# Substitutions in a minibinder against a Planctomycetaceae gamma-glutamylcyclotransferase family protein

Target, a gamma-glutamylcyclotransferase family protein from Planctomycetaceae: MKPNNEKSNIASLIFVYGSLKRGFSLHHHLADHTFIGTAQTLPLYRLFDCGEYPALVDAATDGQCVKGEVYRVSKACQLQLDEVEGVDEGLYERREIRLATPYEDASVQAWFYLHPVAGLKDCGQEWP

Starting minibinder, 64 residues: MSREEIRENMEKVVDTMERNMEEIRRLLRYGDVGDPDTIRELDFLARQIRKRADYLLIFIEALQ

This is the structural model for those sequences.
Amino acid sequence: MKPNNEKSNIASLIFVYGSLKRGFSLHHHLADHTFIGTAQTLPLYRLFDCGEYPALVDAATDGQCVKGEVYRVSKACQLQLDEVEGVDEGLYERREIRLATPYEDASVQAWFYLHPVAGLKDCGQEWP
Amino acid sequence: MSREEIRENMEKVVDTMERNMEEIRRLLRYGDVGDPDTIRELDFLARQIRKRADYLLIFIEALQ
Repeated sequence: MKPNNEKSNIASLIFVYGSLKRGFSLHHHLADHTFIGTAQTLPLYRLFDCGEYPALVDAATDGQCVKGEVYRVSKACQLQLDEVEGVDEGLYERREIRLATPYEDASVQAWFYLHPVAGLKDCGQEWP
Repeated sequence: MSREEIRENMEKVVDTMERNMEEIRRLLRYGDVGDPDTIRELDFLARQIRKRADYLLIFIEALQ
């Protein structure tokens, strides 16, 4: 049995930056979520346009801030989103993202694109 | 990524597409297509299949 910590049994904070912000089909997949607030990343990332979905990647030297939203989700919801994003299929990986104030000390996760972005259109700071 | 790893990932992508298509068939056969929730689920599944087809093209290019 893991430590008895029922108050912290709420799973993860996630940062969403694309279709999940307004996801009509994904909205009912987020049944165990609470909107925490709008957010902006540290200037360590870039966002590219894959057509129907965005690609978030690390940027070592020319990163930008990416705008999005923070939600608190259950562990079950987080795993469901891993399936939607194709984590097991090698499409995205879920890991920590660095956010600006007020979330700089929070542990927040996001889905990062695992394939080349050369030739894709840069979205700047926000997915339209 | 090795050719074998690409092949394995492509198989997982196809498996997901097959499951999504079977769910679409189930919704069309047994669901209520006038229900907004059913329509939303059909839209989601179709978009998931299209996303996976795009990834197969990415993997196919990686084999060339």

The site on the target comprised an acidic stretch (Glu83, Glu85, Asp88 and Glu89, with Val84 among them), a loop from Cys50 to Tyr53, a group formed by Leu91, Tyr92, Tyr113 and His115, and a histidine-rich segment from Leu26 to His29. The starting binder laid helix 2 across this surface, while helix 1 approached target Glu89.

All structures and effects described here were computed, and none was confirmed by experiment. Each step made one substitution in the template, meaning the best design up to that point, and was judged against it.

## Step 1: V13R

In this binder, V13R was predicted to reduce binding sharply. Binder Val13, on helix 1, had only grazed target Glu89, yet with arginine the binder could not be placed reliably. Although arginine can pair with glutamate, its long, charged side chain may not have fitted the space occupied by valine.

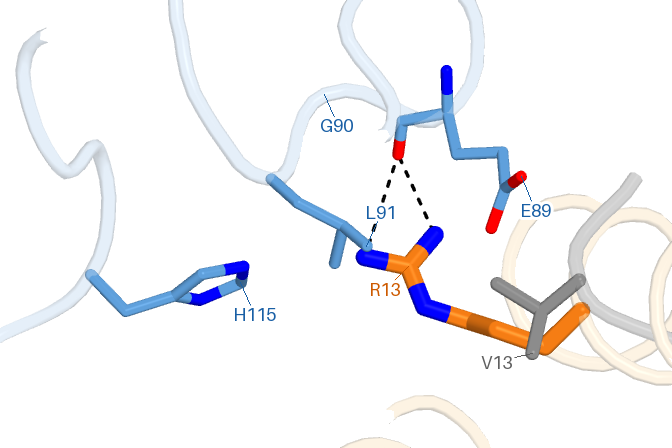
V13R near target Glu89, Gly90, Leu91 and His115, with the old side chain in gray, the new one in orange and target residues in blue. Only one of the repeated predictions is pictured each time, with dashes for its possible hydrogen bonds; the text follows the consensus of the predictions, so the two can differ.

## Step 2: V13L

The V13L variant was modelled as engaging the target less strongly than the template did. The light contact of binder Val13 with target Glu89 again gave way to an uncertain binding geometry, although the penalty was smaller than with arginine. Because leucine preserved hydrophobicity, the two results suggested that small size or β-branching mattered here.

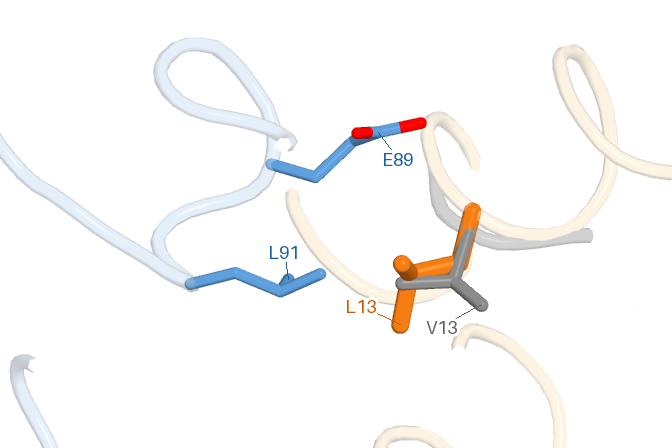
V13L beside target Glu89 and Leu91.

## Step 3: K51R

K51R, on helix 2, probably made no difference to predicted binding. Like lysine, arginine lay against target Tyr53 and formed a salt bridge with Glu85, against which it also packed. Binder Tyr55 gained a hydrogen bond to the target Glu85 backbone, while binder Thr16 lost its packing with target Glu89 and binder Arg47 its salt bridge with target Glu52. Either cation appeared adequate, and the template kept lysine.

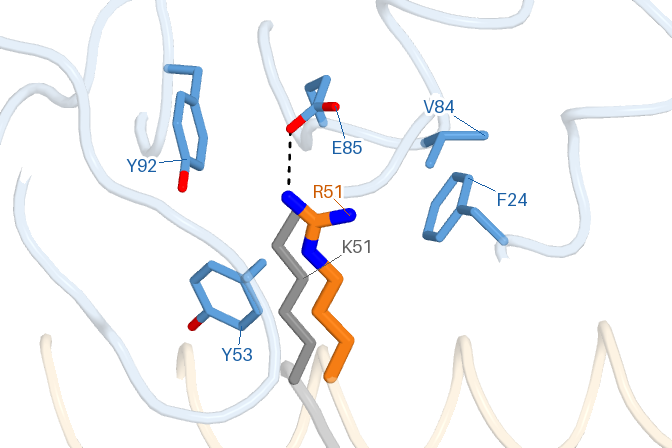
K51R among target Phe24, Tyr53, Val84, Glu85 and Tyr92.

## Step 4: Y55D

Variant Y55D was predicted to be strongly affinity-lowering. Binder Tyr55, on helix 2, had rested against target Tyr53, Leu91 and Tyr113, whereas the aspartate variant had no dependable placement. Removing the ring and bringing a short carboxylate to a largely nonpolar patch probably both cost packing and imposed a desolvation penalty.

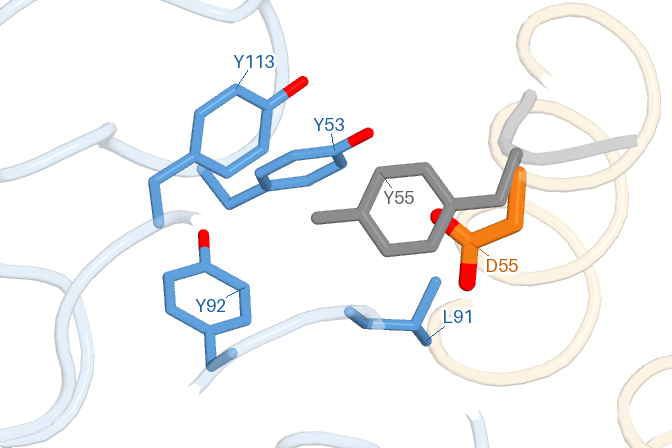
Y55D laid onto the template's pose, with target Tyr53, Leu91, Tyr92 and Tyr113.

## Step 5: E8S

The computed verdict on E8S was that it was inconsequential. Neither glutamate nor serine at this helix 1 position made persistent contact with the target, which may explain why the charge was dispensable. The template was unchanged.

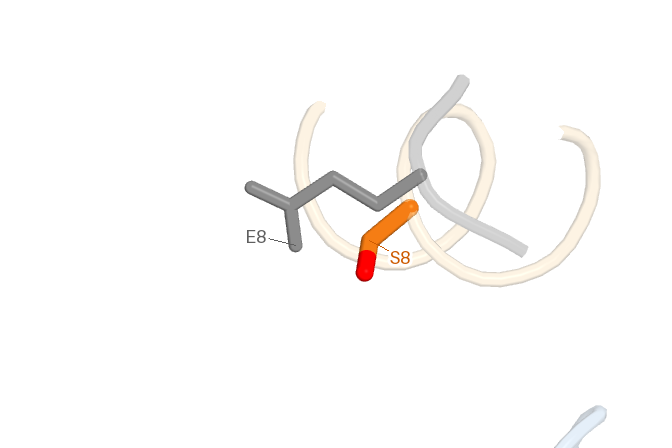
E8S on the binder, with no target residue close enough to be drawn.

## Step 6: D54F

In this binder, D54F boosted predicted binding. Binder Asp54, on helix 2, had only brushed target Tyr53, whereas phenylalanine covered Cys50, Gly51 and Tyr53. A flat ring can lie closely against a glycine-containing loop, and the substitution also removed a negative charge facing an acidic target.

These benefits apparently outweighed the loss of packing by binder Phe44 on target Val84 and by binder Arg50 on target Glu52, and of the salt bridge from binder Arg47 to that glutamate. D54F was carried forward.

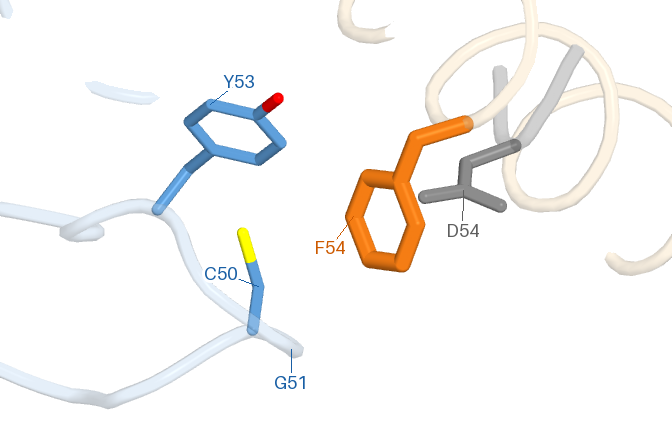
D54F beside target Cys50, Gly51 and Tyr53.

## Step 7: F59M

The F59M variant was expected to engage the target less strongly than the D54F template did. Binder Phe59, near the end of helix 2, had leaned on target Leu91 and His115, but methionine held no lasting contact. A flexible hydrophobic chain seemed a poor replacement for the broad, rigid face of the ring.

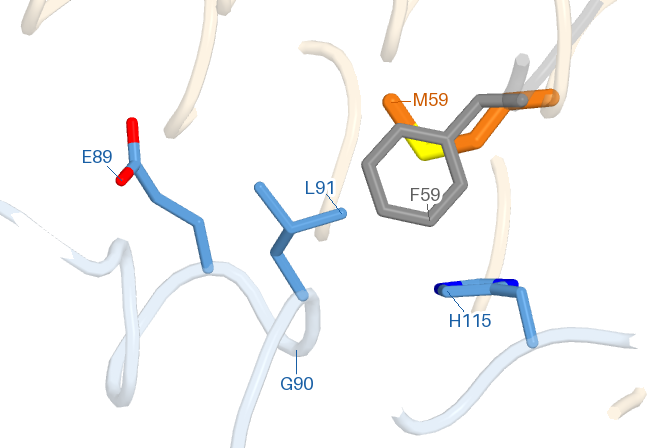
F59M near target Glu89, Gly90, Leu91 and His115.

## Step 8: K12E

K12E probably impaired binding severely, according to the prediction. Binder Lys12, on helix 1, had donated a hydrogen bond to the backbone of target Asp88 and lain along Glu89. With glutamate, no trustworthy arrangement of the complex emerged. The new side chain could not donate that bond and was likely repelled by the neighboring target carboxylates.

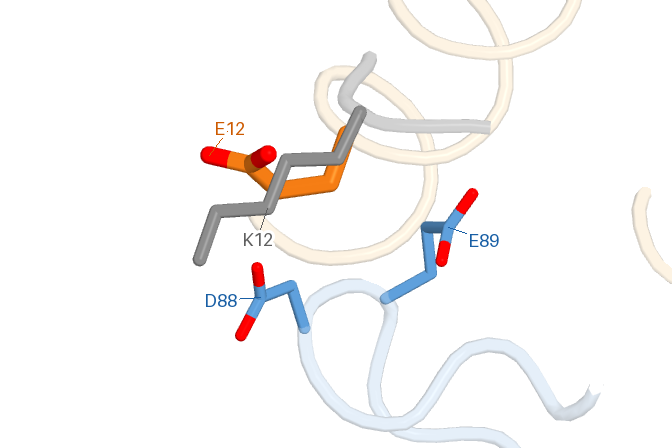
K12E beside target Asp88 and Glu89.

## Step 9: N9L

Variant N9L was computed to be affinity-preserving. Binder Asn9, on helix 1, had touched target Glu89, and leucine extended that contact to Gly90. Meanwhile, binder Lys12 lost its hydrogen bond to the target Asp88 backbone. The gain and loss may have cancelled, and asparagine was retained.

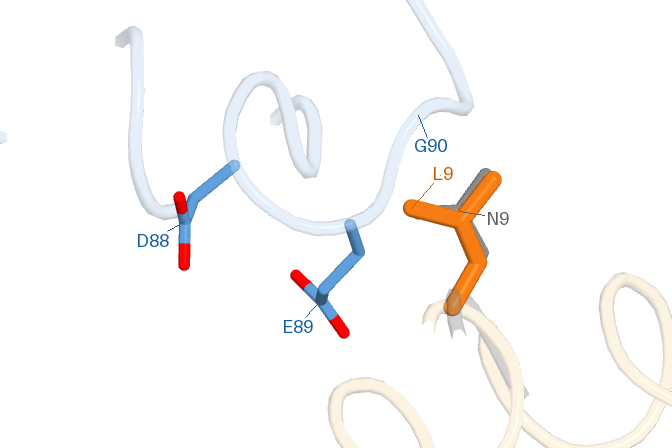
N9L near target Asp88, Glu89 and Gly90.

## Step 10: F44L

F44L was judged highly detrimental to predicted binding. In this template, binder Phe44 on helix 2 sat against target His27, whereas leucine met His28 instead. That exchange alone did not explain so large a penalty, although an aromatic ring may suit the histidine-rich segment better than a smaller aliphatic group.

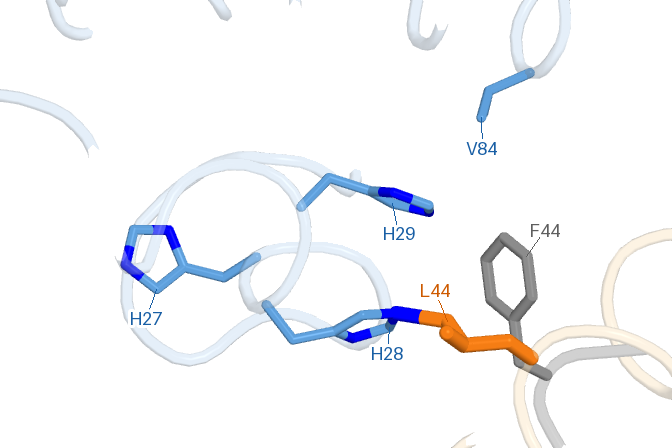
F44L among target His27, His28, His29 and Val84.

## Step 11: R47Q

In this binder, R47Q was predicted to boost binding. Both side chains at this helix 2 position were peripheral, with arginine skimming target Leu26 and glutamine skimming target Tyr53. Binder Phe44, however, regained its contact with target Val84. The benefit may therefore have been indirect, with the shorter, neutral residue letting the nearby ring settle. The template became R47Q/D54F.

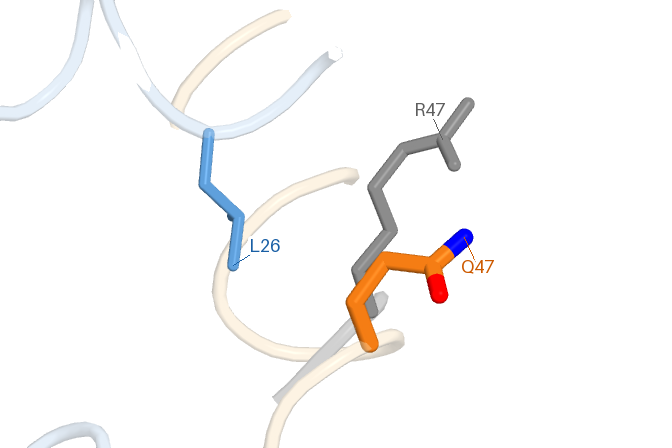
R47Q near target Leu26.

## Step 12: Y55F

The Y55F variant was modelled as engaging the target far more strongly than the template did. Binder Tyr55 had contacted target Leu91, Tyr92, Tyr113 and His115, with a hydrogen bond to Tyr92. Phenylalanine gave up that bond, kept the packing and also reached target Tyr53.

A hydrogen bond does not always repay the cost of burying a hydroxyl, and the plain ring may have seated more snugly in this pocket. The template became R47Q/D54F/Y55F.

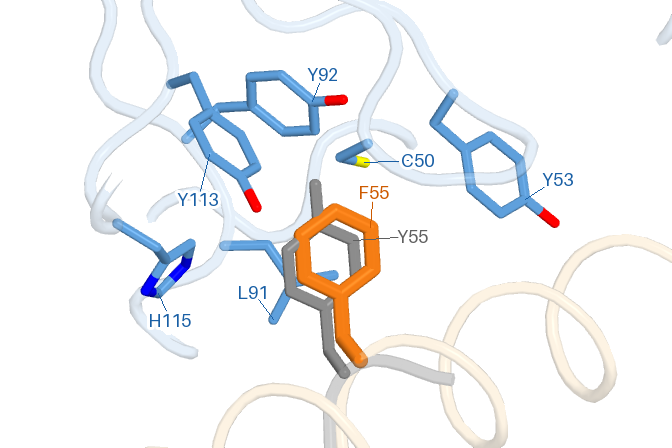
Y55F among target Cys50, Tyr53, Leu91, Tyr92, Tyr113 and His115.

## Step 13: R52Q

R52Q probably caused a large loss of predicted binding. Binder Arg52, on helix 2, had hydrogen-bonded to the backbone of target Glu83 and Val84 and formed a salt bridge with Glu89. Glutamine, shorter and uncharged, maintained no stable contact.

Binder Thr16 also lost its packing on target Glu89, and binder Phe55 exchanged target Tyr53 and Tyr92 for Glu85. A new salt bridge from binder Arg19 to target Glu83 did not compensate, suggesting that the lost guanidinium group had helped position the wider interface.

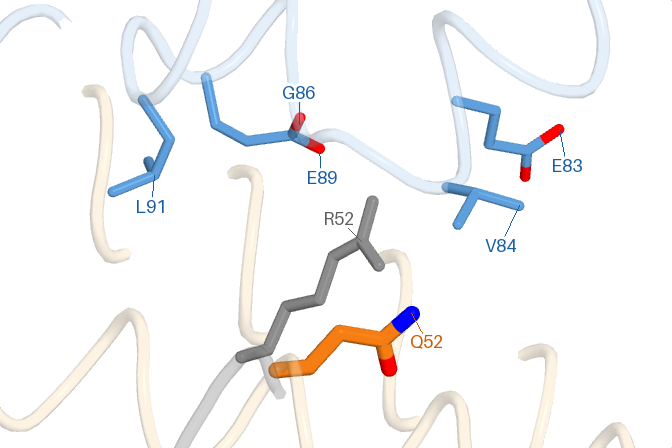
R52Q near target Glu83, Val84, Gly86, Glu89 and Leu91.

## Step 14: R50Y

Variant R50Y was classed as affinity-preserving in the prediction. Binder Arg50, on helix 2, had formed a salt bridge with target Glu52, while tyrosine hydrogen-bonded to and lay against the same residue. The two ways of meeting this glutamate appeared roughly equivalent, and the template kept arginine.

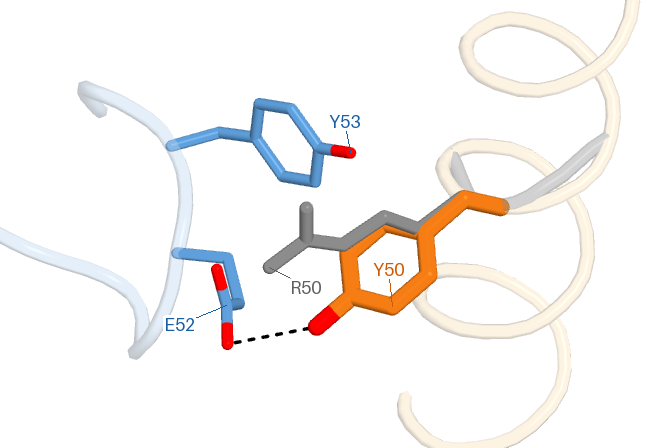
R50Y beside target Glu52 and Tyr53.

## Step 15: R40K

R40K proved inconsequential for computed binding. Binder Arg40, early in helix 2, had rested on target His28, whereas lysine made only glancing contact with Leu26 and His28. Either that packing contributed little or the conserved positive charge may have sufficed. The substitution was not adopted.

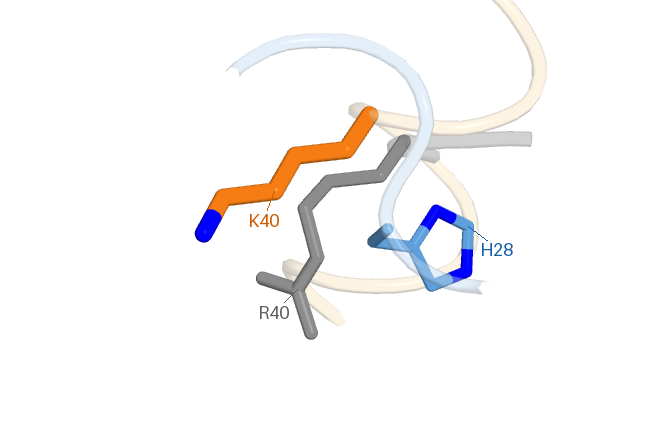
R40K beside target His28.

## Step 16: K51Q

In this binder, K51Q greatly reduced predicted binding. Binder Lys51 had made a salt bridge with target Glu85, a hydrogen bond to the Val84 backbone, and both packing and a backbone hydrogen bond with Tyr53. Glutamine kept only the packing.

Binder Phe55 also lost contact with target Tyr53, Tyr92 and Tyr113, although binder Met1 now touched target His115. Since arginine had been tolerated in an earlier template, positive charge seemed to be what position 51 required.

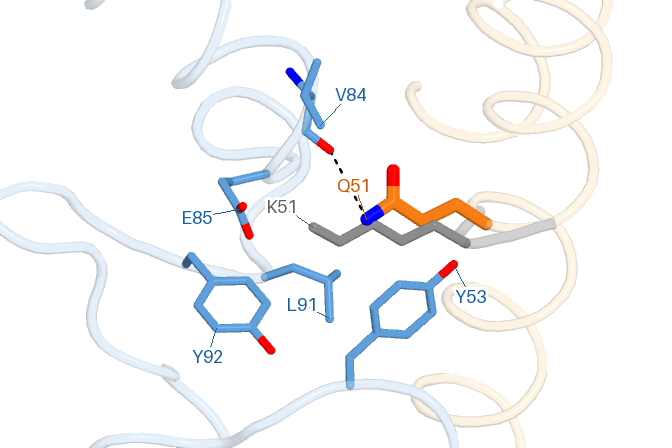
K51Q among target Tyr53, Val84, Glu85, Leu91 and Tyr92.

## Step 17: F55Q

The F55Q variant was predicted to engage the target far less strongly than the template did. Glutamine still touched target Leu91 and hydrogen-bonded to His115, but no longer reached Tyr53, Tyr92 or Tyr113. Binder Ile58 and Phe59 came away from target His115 and Leu91, respectively, while binder Arg50 gained packing on target Glu52. Together with Y55D and Y55F, this pointed to a pocket that preferred a nonpolar ring to polar groups.

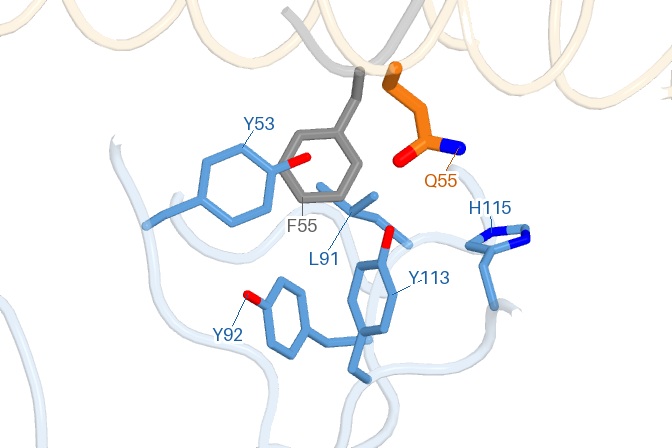
F55Q among target Tyr53, Leu91, Tyr92, Tyr113 and His115.

## Step 18: K12R

K12R probably made no difference to modelled binding. In this template, binder Lys12 met target Asp88 through packing, a salt bridge and a hydrogen bond to its backbone, and also lay along Glu89. Arginine retained only the Glu89 contact, while binder Phe59 gained one with target Gly90. Set beside K12E, this suggested that compatible charge mattered more than those particular bonds. Lysine was retained.

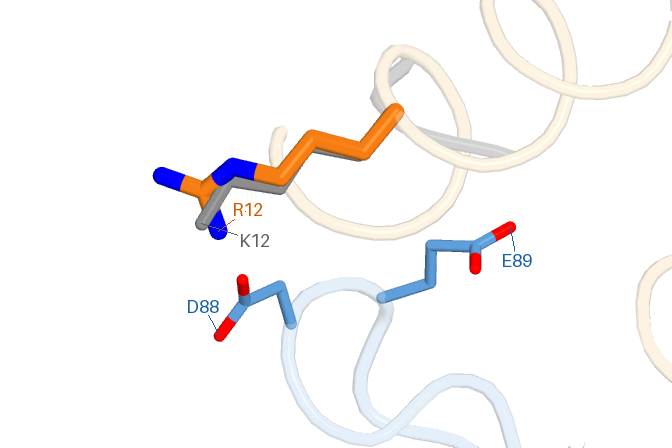
K12R beside target Asp88 and Glu89.

## R47Q/D54F/Y55F and the preferences of the site

The best design overall was R47Q/D54F/Y55F: MSREEIRENMEKVVDTMERNMEEIRRLLRYGDVGDPDTIRELDFLAQQIRKRAFFLLIFIEALQ

It was predicted to bind far better than the starting design, and its interface was modelled with confidence.

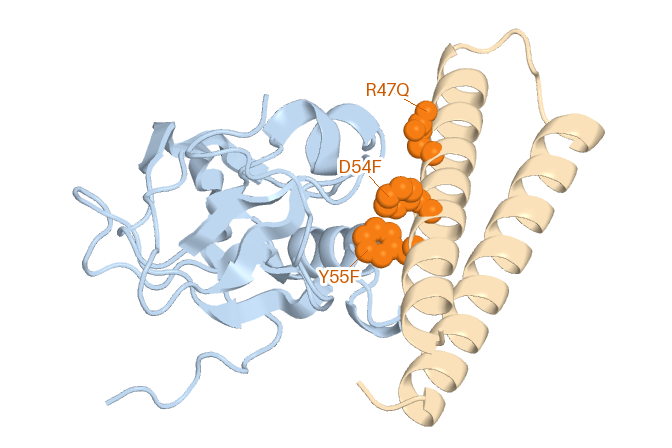
The whole final complex, with the target in pale blue, the binder in pale orange and the R47Q/D54F/Y55F side chains as orange spheres.

The predictions favored aromatic packing along binder helix 2. Phe55 occupied the pocket formed by target Tyr53, Leu91, Tyr92, Tyr113 and His115, and binder Phe54 covered the target loop from Cys50 to Tyr53. On either side, binder Phe44 met target Leu26, His27 and Val84, and binder Phe59 met target Leu91 and His115.

They also favored cations facing the acidic stretch: lysine or arginine at binder position 51 for target Glu85, arginine at 52 for target Glu89 and the nearby backbone, and lysine or arginine at 12 beside target Asp88 and Glu89. Valine was the best residue tried at binder position 13, and glutamine was preferred to arginine at 47. Binder positions 8, 9, 40 and 50 each tolerated the one alternative tested.

The binder changes to avoid, as predicted, were larger side chains at 13, negative charge at 12, loss of charge at 51 or 52, polar replacements for the ring at 55, and nonaromatic replacements at 44 or 59.